Researcher: The target is elongation factor 1-beta, or a domain of it: MGEVAVQYKIMPDPDIEVNVDDLMNLLQNLDESLGKVHNVEKKPLAFGLMFIELHAVIEDAEGLIDKFEAEMSSIEGVGEIEVLGMGRLL

The starting design is an 89-residue minibinder: SESEALIAEIDRLIANYKNSTLEEYESVLERVAARTGNVERVAELKEFVRQVVEGRSMDSDRDYVYHLKVFRGFTKTVLDDYDDWMANN

Where do they meet?

Modeller: Every structure and effect here is predicted, and none rests on a binding measurement. The target site comprises strand residues M11, P12, L45, A46, L49, E80 and E82, and loop residues P14, D15, E17 and F47. On binder helix 3, F48, Q51 and V52 lie against target F47. On helix 4, Y66, H67, K69, V70 and F74 cover a largely nonpolar patch, while R62 pairs with target E80.

Researcher: Could V52M give the binder a tighter predicted hold?

Modeller: No, a looser one. V52 rests against target F47, whereas the methionine variant has no reliable placement. The longer side chain may not fit. The starting design remains the incumbent, the best so far, on which each new variant is built.

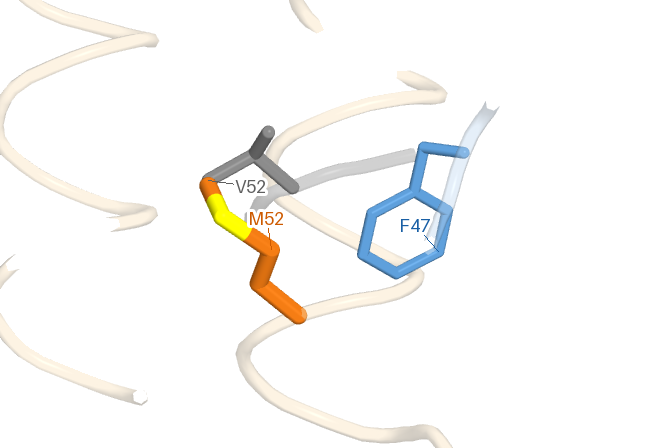
V52M beside target F47, with the old side chain gray, the new one orange and the target blue. Here and below, any dashes link polar atoms that lie close in one sampled model; the description keeps to bonds found in a majority of the models.

Researcher: What does N38D do to the complex's modelled strength?

Modeller: It is predicted to weaken it. N38 sits in a binder loop without lasting target contact, and the variant cannot be placed confidently, so contacts don't explain the loss.

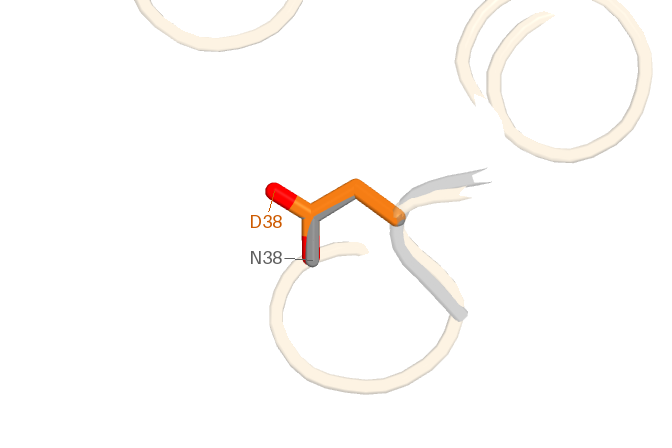
N38D overlaid on the earlier pose, with no target residue near enough to show.

Researcher: Should I expect V52L to leave binding intact, or change it?

Modeller: Expect a change for the worse. Valine's contact with target F47 gives way to an uncertain binding arrangement. Leucine is also nonpolar, so size or branching probably matters here.

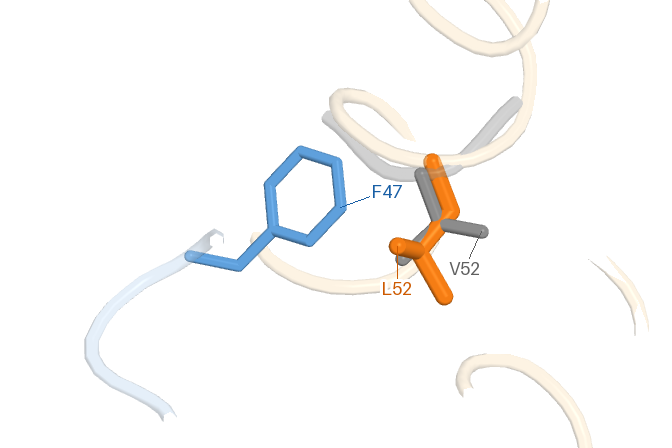
V52L overlaid on the earlier pose, beside target F47.

Researcher: Could F74R tighten the modelled hold?

Modeller: Yes, the predicted hold is tighter, and this variant becomes the incumbent. F74 lay against target E17 and L49; arginine keeps only E17. A positive side chain plausibly suits that acidic neighbour better, although no salt bridge appears.

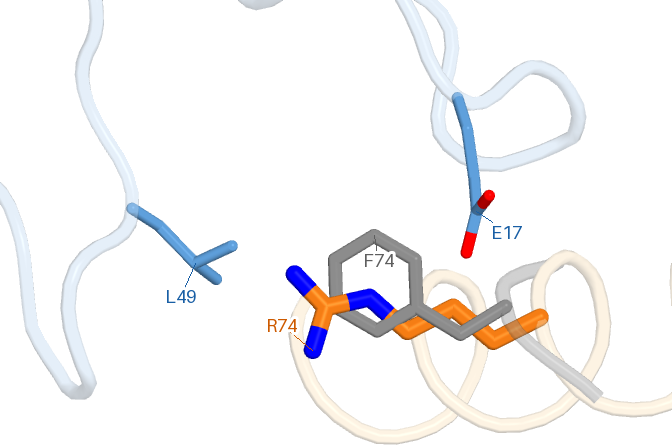
F74R with target E17 and L49.

Researcher: What does R74W do to the computed strength?

Modeller: It weakens the predicted complex, so R74 stays. Tryptophan trades target E17 for L49. Both aromatics reach L49 and both trail arginine, suggesting that complementing the acid matters more.

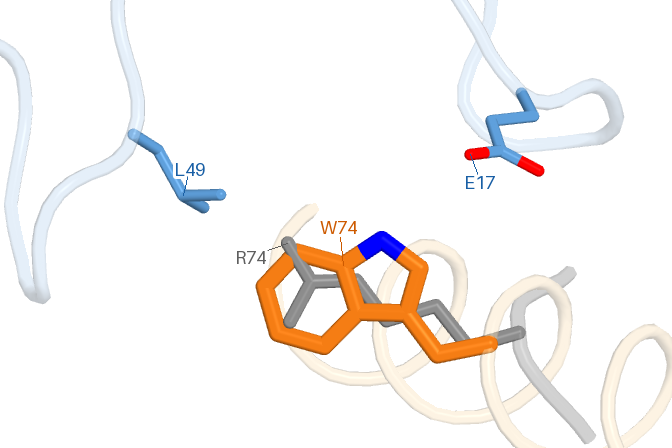
R74W with target E17 and L49.

Researcher: Should I expect D59L to alter binding?

Modeller: Yes, the prediction improves, and L59 joins the incumbent. Aspartate in this binder loop only grazed target F47; leucine settles against it, a natural partner for an aromatic ring. Binder V52 loses that ring, but binder Y66 gains target L49, and binder H67 gains target L45 and a hydrogen bond to the A46 backbone.

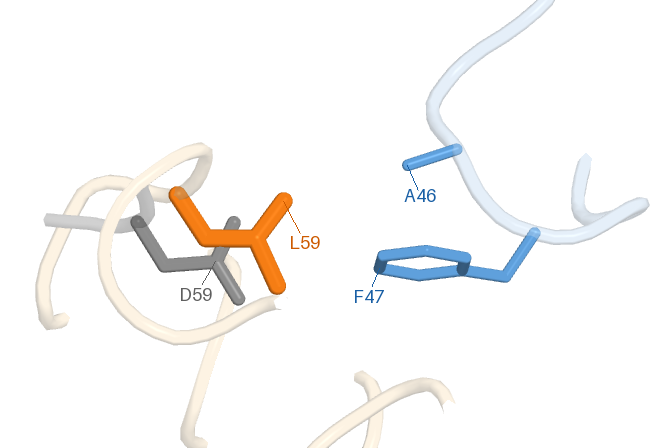
D59L with target A46 and F47.

Researcher: Could R72K give a firmer predicted grip?

Modeller: No, the computed grip stays similar, and R72 is retained. On helix 4, arginine merely brushes target D15, and lysine keeps the charge with no persistent contact. There seems little to lose.

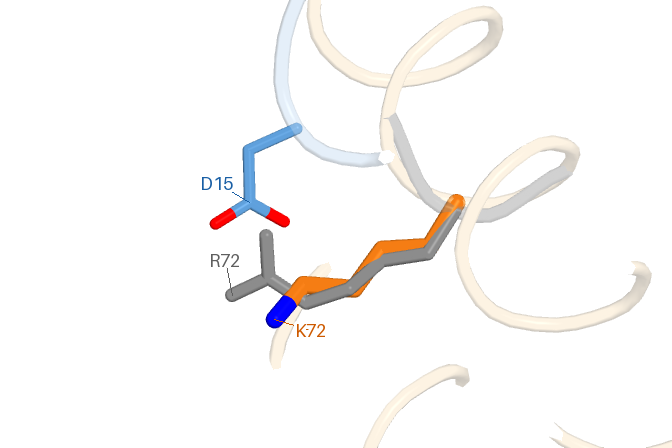
R72K with target D15.

Researcher: What do Q51S and D63A together do to the complex?

Modeller: They greatly weaken it in the prediction. Serine still meets target F47, while alanine gives up D63's faint contact with target K9 and L45. Binder V52 regains F47, but binder Y66 loses target L49 and binder H67 its bond to target A46. Neither change can be blamed alone.

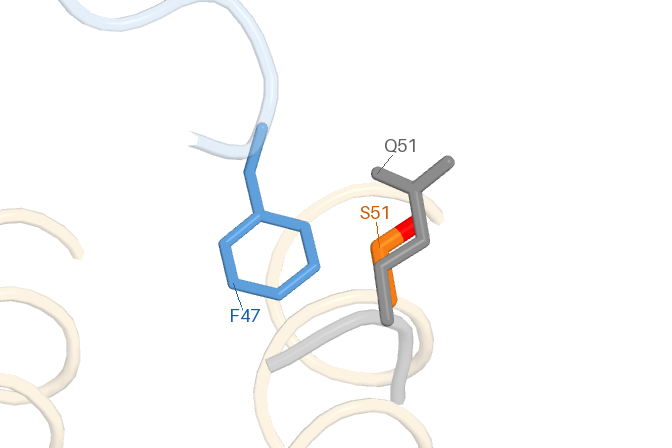
Q51S with target F47.

Researcher: Should I expect R62H with Y66V to preserve binding or shift it?

Modeller: Expect a large shift for the worse, with no dependable pose. R62 formed salt bridges with target E80 and E82. Y66 covered target M11, P14, L45 and L49 and hydrogen-bonded to the P12 backbone. Mostly neutral histidine and small valine probably cannot fill those roles, though their effects aren't separated.

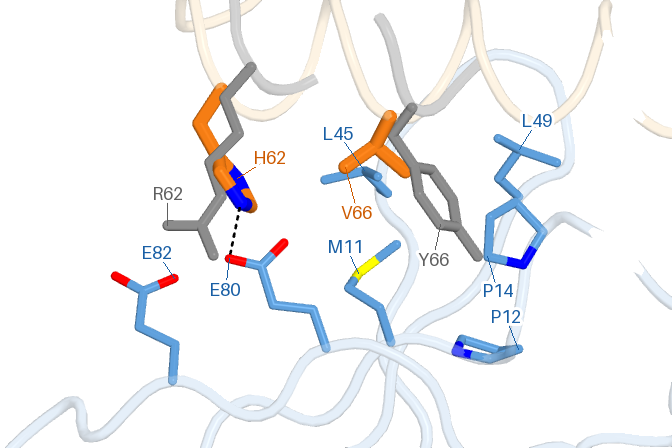
Y66V and R62H with target M11, P12, P14, L45, L49, E80 and E82.

Researcher: Could R41L with Y66L tighten the predicted hold?

Modeller: No, it is modelled as far looser, and the placement is uncertain. Leucine can reproduce neither the salt bridge from R41, on helix 3, to target E17 nor tyrosine's hydrogen bond to target P12. Either loss could matter.

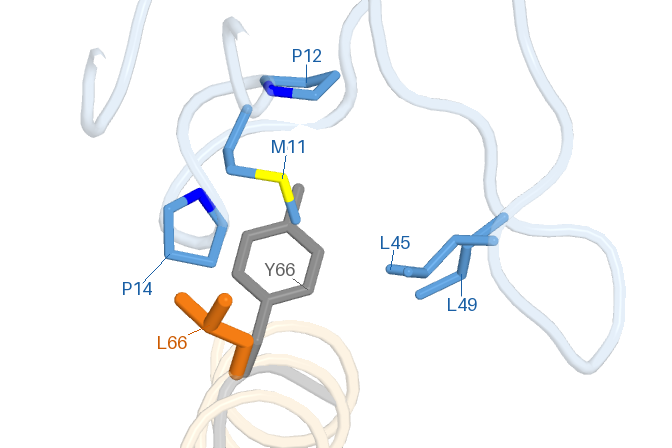
Y66L overlaid on the earlier pose, with target M11, P12, P14, L45 and L49.

Researcher: What does V52L do to the present incumbent's complex?

Modeller: It sharply lowers the predicted strength. Valine now only skims target F47, and leucine makes fuller contact, so the contacts don't explain the drop. Crowding is possible.

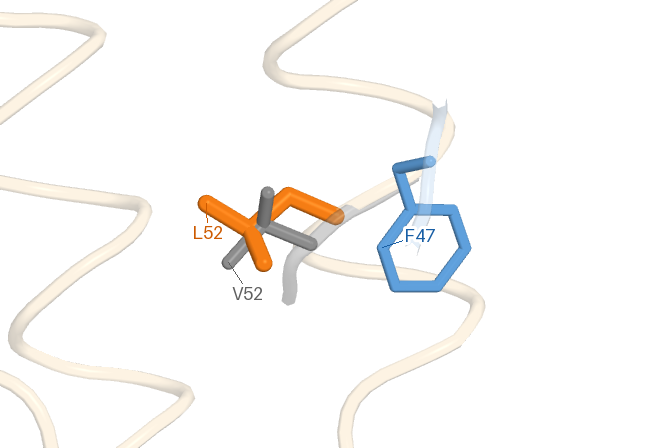
V52L with target F47.

Researcher: Should I expect F48M with V52R to affect binding?

Modeller: Yes, predicted binding worsens. Binder position 48 moves from target L49 to F47, and arginine at 52 finds no steady partner. Binder D63 gains a salt bridge to target K9, and binder H67 a bond to the target's L45 backbone. Those gains apparently don't offset the losses, which include binder R41's bridge to target E17 and binder Q51's contact with F47.

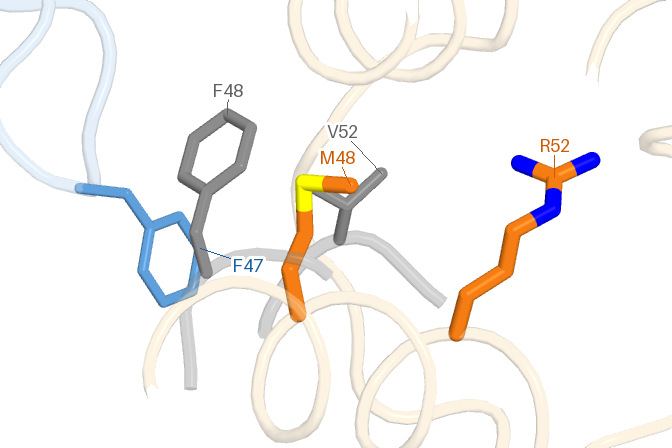
F48M and V52R near target F47, with the old binder overlaid on the new pose.

Researcher: Could D63A with V70T improve the computed grip?

Modeller: No, a much looser grip is predicted. Alanine again lacks target contact, and threonine keeps target L49 but loses P14. Binder F48 and V52 gain target F47, while binder Y66 and H67 leave L49 and the bond to target A46 goes. A hydroxyl may suit this nonpolar patch poorly, but both variants containing D63A fare badly, so it is also suspect.

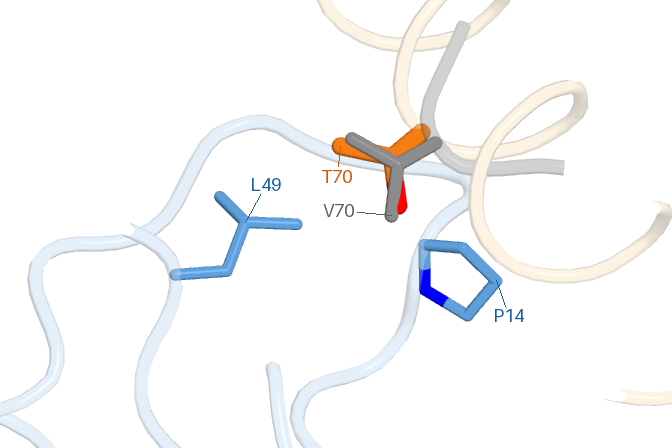
V70T with target P14 and L49.

Researcher: What do Q51M and L59V do to the modelled strength?

Modeller: They weaken the predicted complex. Methionine has less contact with target F47 than glutamine had, while valine still reaches it. Binder V52 gains F47 and binder H67 settles against target A46, but binder Y66 loses target L49. Either change could be responsible.

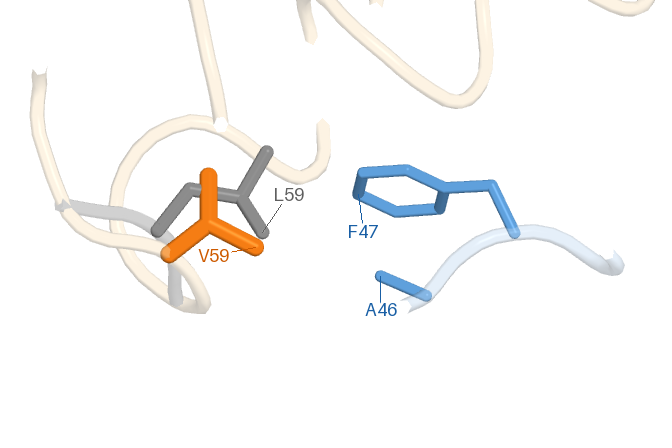
L59V with target A46 and F47.

Researcher: Should I expect T77N to leave binding intact, or change it?

Modeller: Expect it intact; the incumbent keeps T77. On helix 4, asparagine turns a glancing contact with target E17 into a hydrogen bond. Such a bond may gain little over bonding to water.

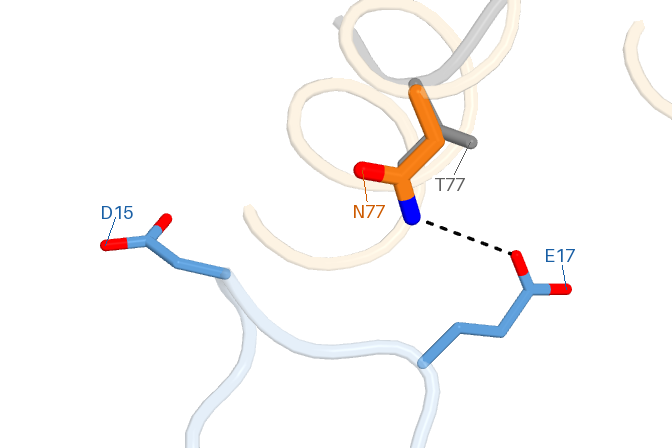
T77N with target D15 and E17.

Researcher: Could F48W with R62K give a tighter predicted hold?

Modeller: Yes, the computed hold is tighter, and both enter the incumbent. Tryptophan keeps phenylalanine's contact with target L49, and its ring NH allows a new hydrogen bond to the target's F47 backbone. Lysine keeps the salt bridge to target E80 but not E82. Binder V52 gains target F47, and binder H67 closes against target A46. The new bond is a plausible cause, but no variant isolates it.

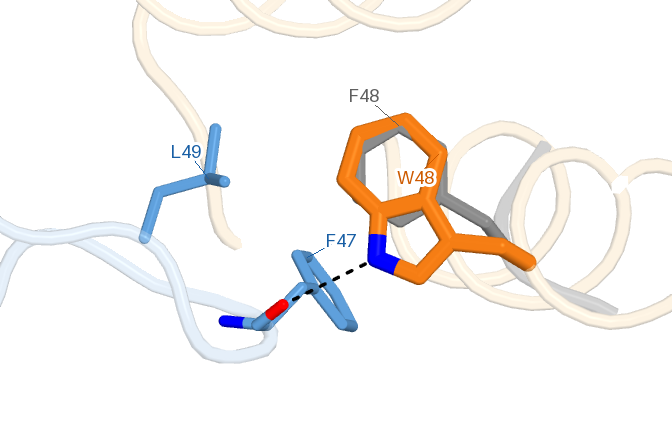
F48W with target F47 and L49.

Researcher: What does R74G do to the complex?

Modeller: It is predicted to weaken it greatly. Glycine loses target E17, and the contacts just gained by binder W48, V52 and H67 disappear. Besides removing the charge, glycine may destabilize helix 4.

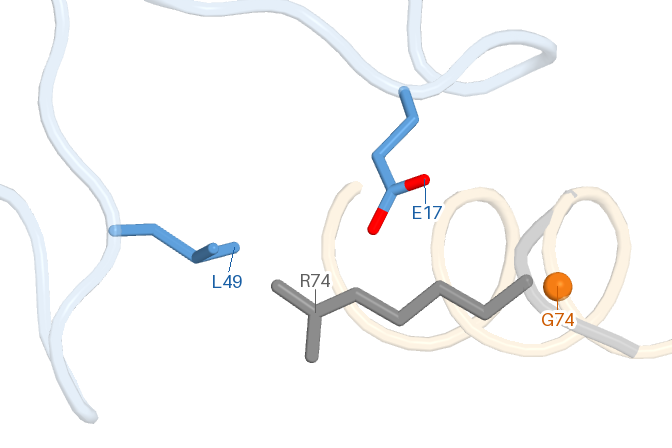
R74G with target E17 and L49.

Researcher: Should I expect L59Y to change binding?

Modeller: Yes, expect it to be far worse. Tyrosine retains leucine's contact with target F47 and adds A46, so contacts alone don't account for this. The ring may be too bulky for the loop position.

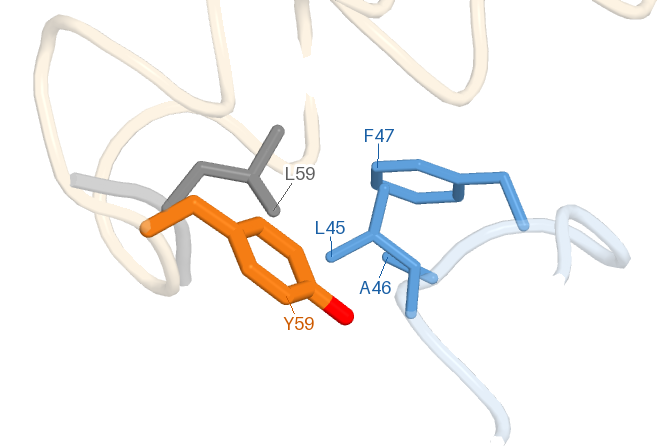
L59Y with target L45, A46 and F47.

Researcher: Could H67L with K69M tighten the modelled hold?

Modeller: No, the predicted hold loosens. H67 touched target L45, A46, F47 and L49 and bonded to the A46 backbone; leucine keeps only F47. Methionine, like lysine, meets target P14. Binder K62 and D63 gain salt bridges, but binder W48 loses its hydrogen bond, and binder L59 and Y66 lose target F47 and L49 respectively. Losing histidine looks the likelier cause, though it isn't isolated.

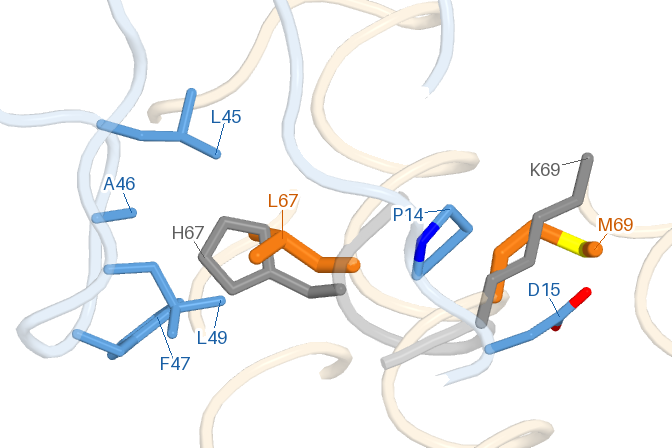
H67L and K69M with target P14, D15, L45, A46, F47 and L49.

Researcher: Which design ranks highest overall?

Modeller: The one carrying F48W, D59L, R62K and F74R. It is predicted to bind far better than the start, with a confidently modelled interface.

Its sequence is: SESEALIAEIDRLIANYKNSTLEEYESVLERVAARTGNVERVAELKEWVRQVVEGRSMLSDKDYVYHLKVFRGRTKTVLDDYDDWMANN

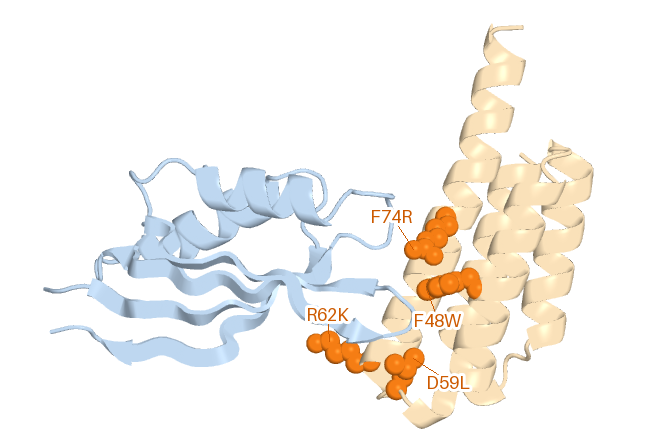
The final complex, with the target pale blue, the binder pale orange and the side chains differing from the start as orange spheres.

Researcher: What does this target want from a binder?

Modeller: The predictions favor a closely fitted nonpolar centre with hydrogen bonds to the target backbone. Binder W48, Y66 and H67 provide both, using rings that bond to target F47, P12 and A46 respectively. Binder Q51, compact V52 and medium-sized L59 surround target F47, while binder V70 covers target P14 and L49. Near the acids, they favor positive side chains: binder R41 and R74 by target E17, and binder K62 by target E80.

The clearest evidence concerns binder positions 52, 59 and 74, since the other positions just named change only in pairs. The predictions argue against larger residues at 52, aspartate or tyrosine at 59, and aromatics or glycine at 74. They also suggest caution in replacing Y66 or H67, or even N38 and D63, which make little or no target contact. An added contact does not by itself mean better predicted binding.